# Stepwise changes to a nanobody against a RICIN domain-containing protein

Target, a RICIN domain-containing protein from *Streptomyces prunicolor*: MTYYQYQLFYYSKCLDVAGQANGSIVQQYTCNGTVNQQWSPRATDSGYFQMVVASSGRCMEVVNSSQDNYAVLQINDCNGGYNQQWTTRSSTRSNWPLLVARHSGKCLTPYNFSSVDRAQMMQYTCISDATYMQWNRS

Starting nanobody, numbered sequentially along the chain: QVQLQESGGGLVQPGGSLRLSCAASGDISSALQTGWYRQSPGKQRELVATIFSSGSTIHVYSVKGRFTISRENAKNAWYLQMNSLKPEDTGVYYCHALLDRRSESWGQGTQVTVSS

Folding the sequences together gives this model.
Amino acid sequence: MTYYQYQLFYYSKCLDVAGQANGSIVQQYTCNGTVNQQWSPRATDSGYFQMVVASSGRCMEVVNSSQDNYAVLQINDCNGGYNQQWTTRSSTRSNWPLLVARHSGKCLTPYNFSSVDRAQMMQYTCISDATYMQWNRS
Amino acid sequence: QVQLQESGGGLVQPGGSLRLSCAASGDISSALQTGWYRQSPGKQRELVATIFSSGSTIHVYSVKGRFTISRENAKNAWYLQMNSLKPEDTGVYYCHALLDRRSESWGQGTQVTVSS
């Protein structure tokens, strides 16, 4: 199983999980190489994948399968729900795709477009040139 | 680099409106994003709104539906129309330009006070 760091273009923070239990917050944090910042895109179907975090083996999801902008993200036991499935979509920046939630078609971004550590992730209407929605996998 | 100057701040009653302007000393047509931040008393500077080179915009949750950002590349300027102002909107408003990933400019700030 291959794990990757996911880094945001603006402010260069990494996708991070605040804890290991179900309901733990998915957030941005200074990149530090720890297991709570290591993610495996586990394929499902039709080009979608689950985002499985190394620290617990749990899946990133949009809380309550919300369709709304500003809905926040957590980890939970992997259950195959479309709110736990993601795909990449090209952005205006080469090699910095958007991460798009399957159930809603919305993009992963920090809550209120925050630049600080521990800002929780949210979904929001995709904007291809938004520096807050452009991710690099390494 | 590019220098930024805010104008249009002031004192206004709750429910009132203000329009902030940012004038840049140079060409902003290729800037990655231009925007507005604010700093309320006792708090950290926070994003208010961003407009990207494509014309797409982002507004933070607390101002969505009340504030509108716009940009005029020909005038090297962008604006924040602030309607339905609330006391919690009080703060110093700074314009900001990100010219590339490592090059940004900030204005000096303009005070907005919404008195109850």

Every structure and outcome here is computed by a model, not measured in an assay.

## Step 1: F52Y and L98Y

Pairing F52Y in CDR2 with L98Y in CDR3 is predicted to be strongly deleterious. In the parent sequence, F52 rests against target D129, A130 and Y132, while binder L98 grazes target Y10. The variant cannot be placed reliably on the target, so no contacts show which larger side chain is responsible. Neither change is kept.

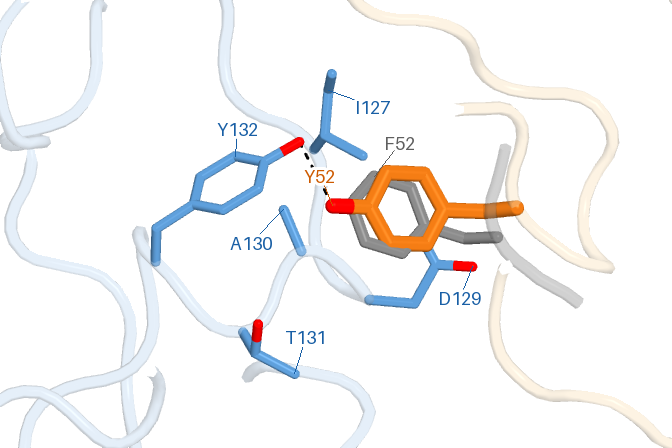
F52Y beside target I127, D129, A130, T131 and Y132, with the old side chain gray, the new one orange and target residues blue. Throughout, dashed lines are the polar contacts of just the one model drawn; the text counts only contacts that most of the models share.

## Step 2: S53K and R102Y

With S53K in CDR2 and R102Y in CDR3, the nanobody is more likely to bind, by the model. S53 only brushes target D129, whereas K53 hydrogen-bonds to it through the backbone. Binder position 102 has no steady contact before or after. Elsewhere, binder S56 gains packing against target I127, and binder I58 against target Y124. CDR2 may be better seated, though neither change can be credited alone. Both enter the parent sequence.

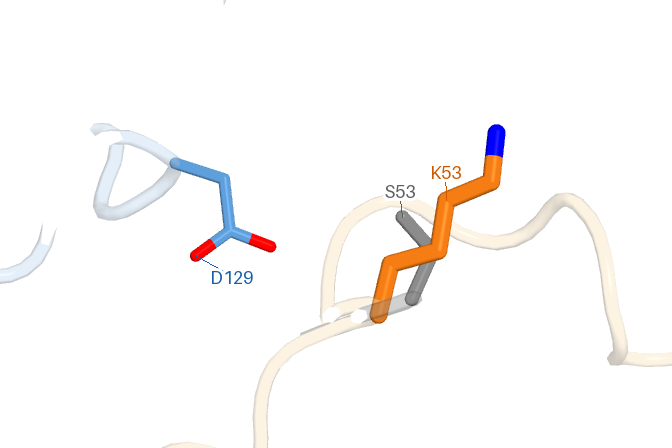
S53K next to target D129.

## Step 3: K53R and L98V

The combination of K53R in CDR2 and L98V in CDR3 is predicted to be very harmful. R53 keeps the positive charge but loses the backbone bond to target D129. V98 gains packing against target Y10, and other contacts appear, yet binder Y37 and T50 lose their hydrogen bonds to target Y10 and Y132, respectively. These losses may outweigh the gains, and the pair is dropped.

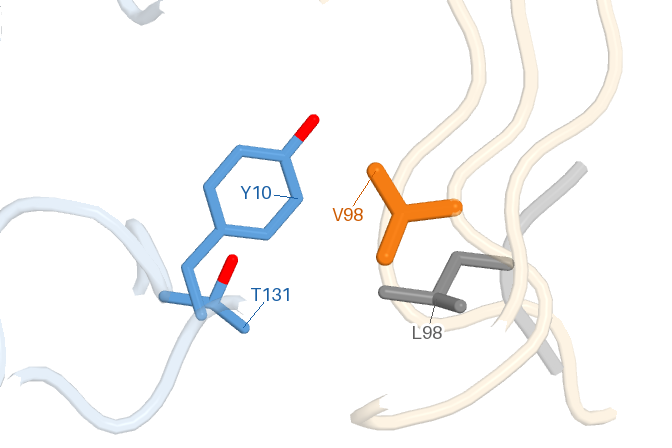
L98V with target Y10 and T131.

## Step 4: I58L

I58L, in CDR2, is predicted to be deleterious. Leucine retains isoleucine's contacts with target F113, Y124 and Y132 and adds I127. However, amid other shifts, binder S56 leaves target I127 and binder K53 loses its bond to target D129. Moving the side chain's branch point may disturb the surrounding loop, so I58 stays.

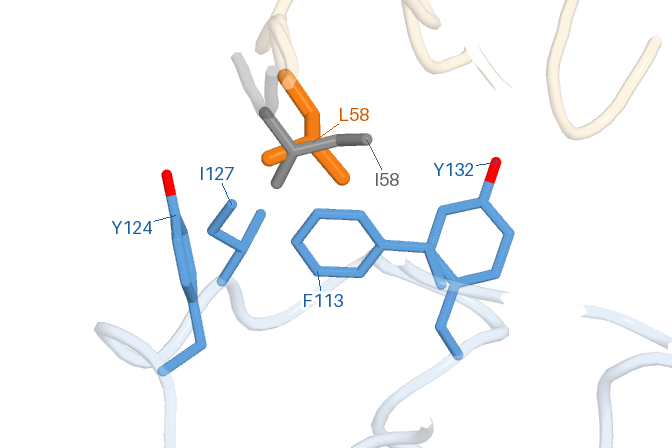
I58L among target F113, Y124, I127 and Y132.

## Step 5: T50I

The CDR2 change T50I makes binding much less likely, by the model. Threonine both touches and hydrogen-bonds to target Y132, while isoleucine, lacking a hydroxyl, keeps only the packing. Binder Q33 also loses its bond to that tyrosine, and binder Y37 and K53 lose bonds elsewhere. The hydroxyl probably supports a wider polar network, and T50 is retained.

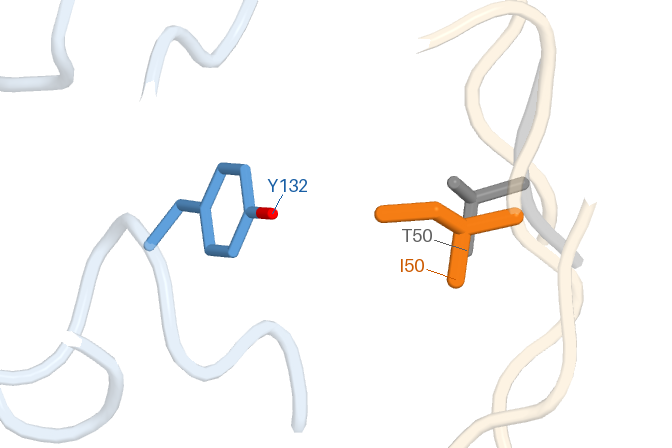
T50I against target Y132.

## Step 6: T57L and L98I

Together, T57L in CDR2 and L98I in CDR3 are predicted to be strongly deleterious. Direct contacts change little: position 57 still skims target I127 but no longer Y124, and position 98 loses a faint contact with target T131. The damage may be indirect, since binder Q33 and T50 each lose an interaction with target Y132. Both changes are discarded.

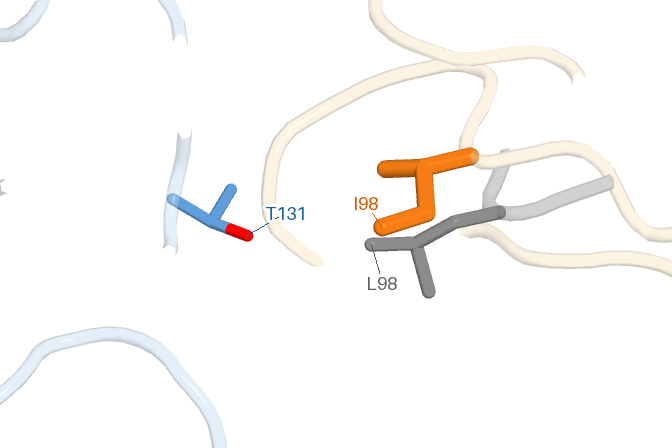
L98I near target T131.

## Step 7: F52L

F52L, in CDR2, is predicted to be harmful. The phenylalanine ring spans target I127, D129, A130 and Y132, but leucine reaches only D129 and A130. Binder T50 also loses its hydrogen bond to target Y132. A smaller hydrophobic group seems unable to cover this surface, so the parent sequence keeps F52.

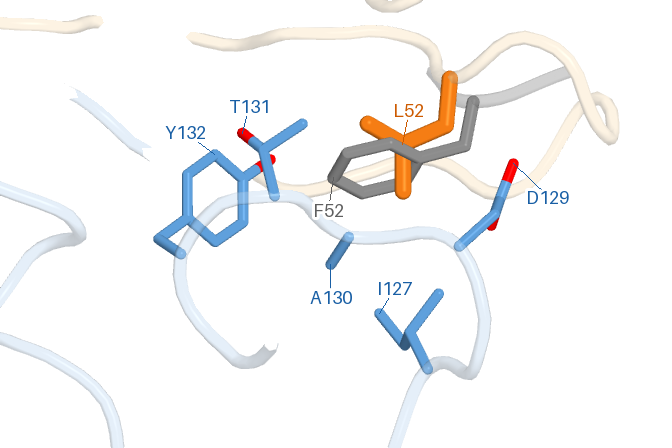
F52L facing target I127, D129, A130, T131 and Y132.

## Step 8: S103R

The prediction for S103R, in CDR3, is neutral. Neither serine nor arginine engages the target steadily, which may explain why added length and charge matter little. The backbone bond from binder K53 to target D129 disappears without evident cost, a caution against blaming earlier setbacks on that bond alone. The change is not adopted.

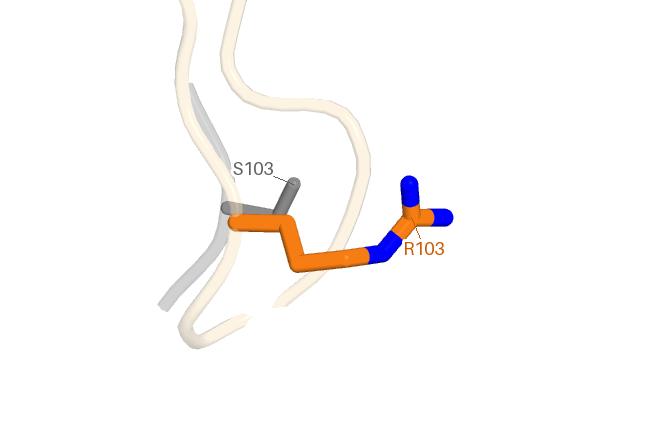
S103R, with no target residue close enough to draw.

## Step 9: F52N and S54K

A nanobody carrying the CDR2 changes F52N and S54K is far less likely to bind, by the model. In the parent sequence, F52 provides broad packing and S54 hydrogen-bonds to target D129 through both backbone and side chain. Losing the ring and the hydroxyl could remove two anchors, but the variant's placement is too uncertain to confirm this. The pair is set aside.

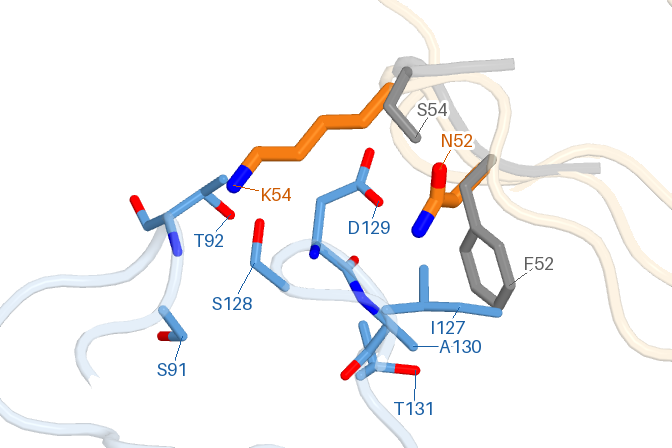
F52N and S54K laid onto the parent's pose, near target S91, T92 and I127 through T131.

## Step 10: L32F

In CDR1, L32F is predicted to be harmless but no help. Leucine hardly reaches target R93, whereas phenylalanine lies against it. Aromatic rings often pair well with arginine, yet this added contact brings no clear gain, and L32 remains.

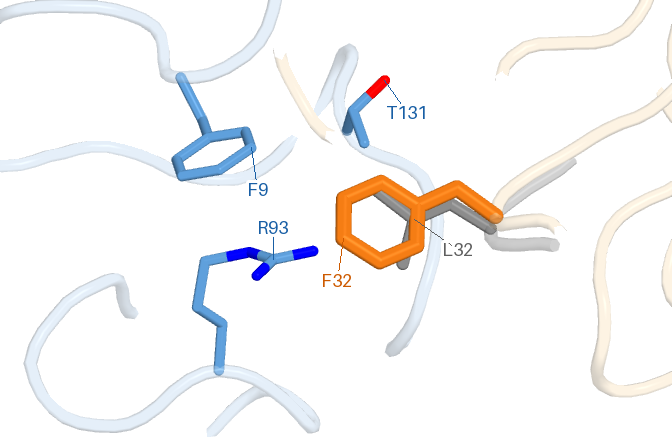
L32F with target F9, R93 and T131.

## Step 11: A31I

A31I, also in CDR1, is predicted to be beneficial. Neither residue holds a steady contact with the target, so the effect appears indirect. Binder Q33 gains a hydrogen bond to the backbone of target T131, binder L98 settles against that threonine, and binder R101 gains a bond to target Q7. The bulkier isoleucine may help position CDR1 and CDR3. It joins S53K and R102Y in the parent sequence.

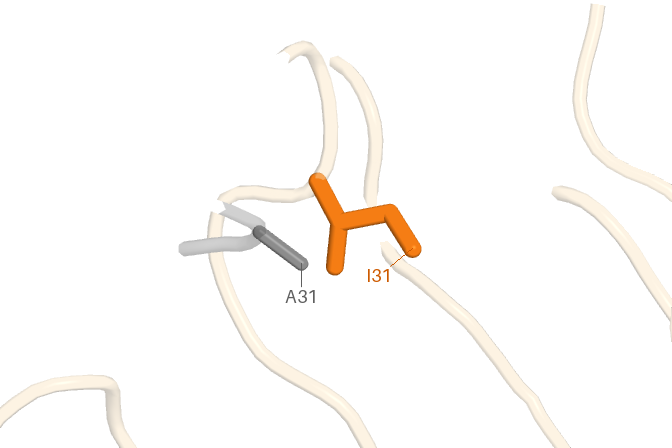
A31I, with no target residue within drawing range.

## Step 12: S54V

The model predicts S54V, in CDR2, to be highly deleterious. Valine preserves the backbone bond to target D129 but replaces the hydroxyl's hydrogen bond with nonpolar packing, probably a poor trade beside a carboxylate. Farther away, binder Q33 and Y61 each lose a bond, to target T131 and N112 respectively. S54 stays.

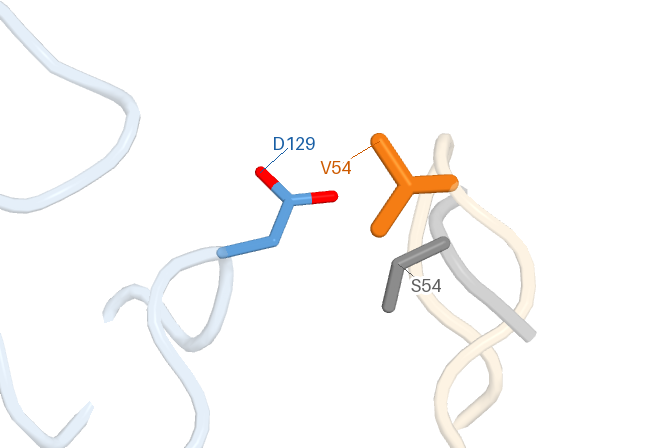
S54V beside target D129.

## Step 13: K53R and R101F

Combining K53R in CDR2 with R101F in CDR3 is predicted to be harmful. R101 hydrogen-bonds to target Q7, S12 and the backbones of F9 and Y11, and leans on target F9 and W96. F101 sustains none of this, while R53 gives up the backbone bond to target D129. Losing the network around binder position 101 is a plausible cause, but this step cannot separate the changes. Neither is carried forward.

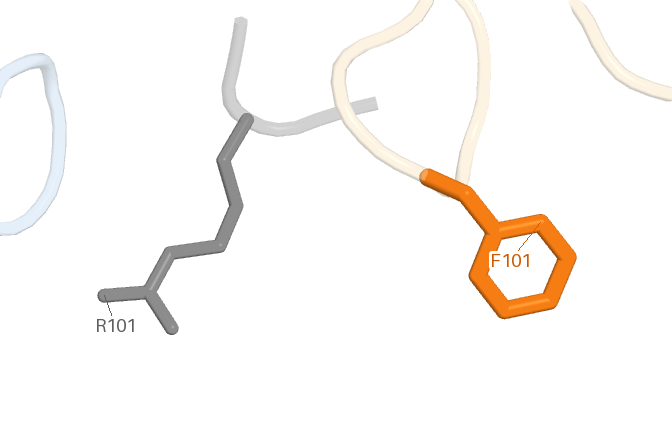
R101F, with the old binder laid onto the new pose and no target residue close enough to draw.

## Step 14: Q33R

Q33R, in CDR1, leaves the nanobody much less likely to bind, by the model. Glutamine nestles against target T131 and hydrogen-bonds to its side chain, its backbone and target Y132. Arginine keeps only the bond to the threonine side chain, and binder Y37 and L98 lose interactions with target Y10. The site seems to suit a neutral amide, which both donates and accepts hydrogen bonds, better than a long cation. Q33 is retained.

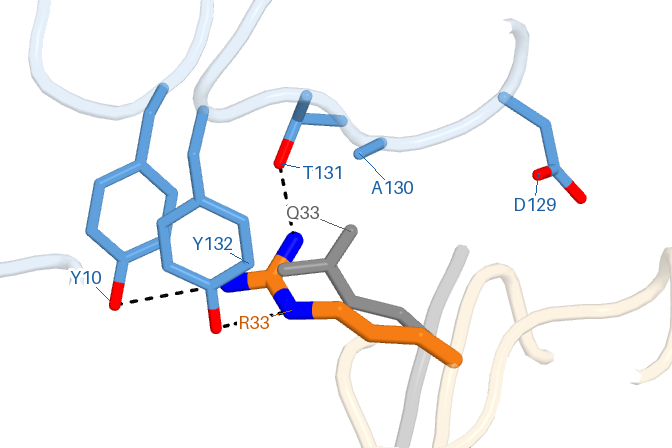
Q33R among target Y10, D129, A130, T131 and Y132.

## Step 15: R101I

On its own, the CDR3 change R101I is predicted to be deleterious. Isoleucine still touches target F9 but loses target W96 and all of arginine's hydrogen bonds. Binder Q33 and Y37 shed contacts too. Nonpolar packing apparently cannot replace arginine's reach and polar tip, so the parent sequence is unchanged.

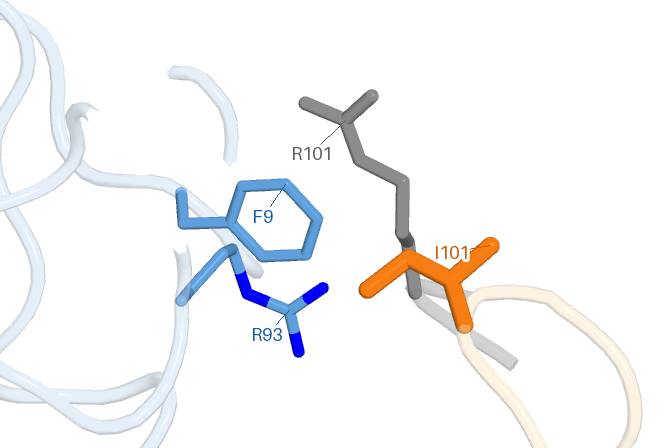
R101I near target F9 and R93, with the old binder laid onto the new pose.

## The design with A31I, S53K and R102Y

The best design overall has a confidently modelled interface and is predicted to be far more likely to bind than the starting nanobody.

Final sequence: QVQLQESGGGLVQPGGSLRLSCAASGDISSILQTGWYRQSPGKQRELVATIFKSGSTIHVYSVKGRFTISRENAKNAWYLQMNSLKPEDTGVYYCHALLDRYSESWGQGTQVTVSS

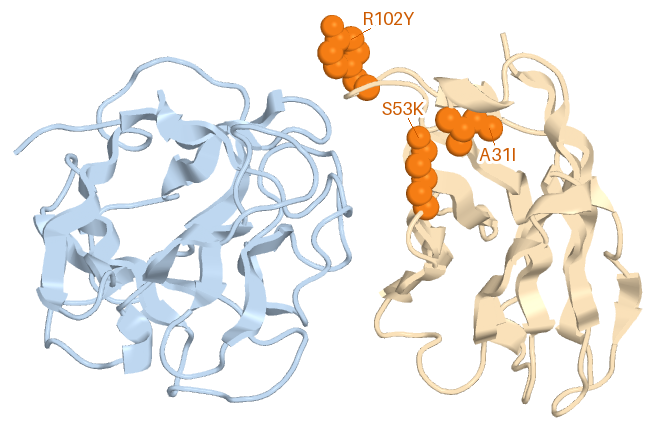
The final complex, with the target pale blue, the binder pale orange and the side chains changed by A31I, S53K and R102Y as orange spheres.

## What this target wants from a binder

The predictions favor compact hydrogen-bonding side chains facing the target loop from D129 to Y132: glutamine at binder position 33, threonine at 50 and serine at 54. Beside them, phenylalanine at 52 covers the loop, and isoleucine at 58 fits against target F113, Y124 and Y132. Arginine at binder position 101 ties CDR3 to target Q7, F9, Y11, S12 and W96. Framework contacts, including binder Y37 with target Y10 and binder Y61 with target Y70 and N112, complete the site but are untested by substitution.

The model also favors isoleucine at 31 and the K53 and Y102 pair, whose gains appear largely indirect, although binder Y102 does meet target Y11 in the final complex. It disfavors swapping the hydroxyls at 50 or 54 for nonpolar groups, shrinking F52, rebranching I58, putting arginine at 33 or making 101 hydrophobic. K53R and substitutions of binder L98 also fare poorly, but appear only alongside other changes, so their individual effects remain uncertain.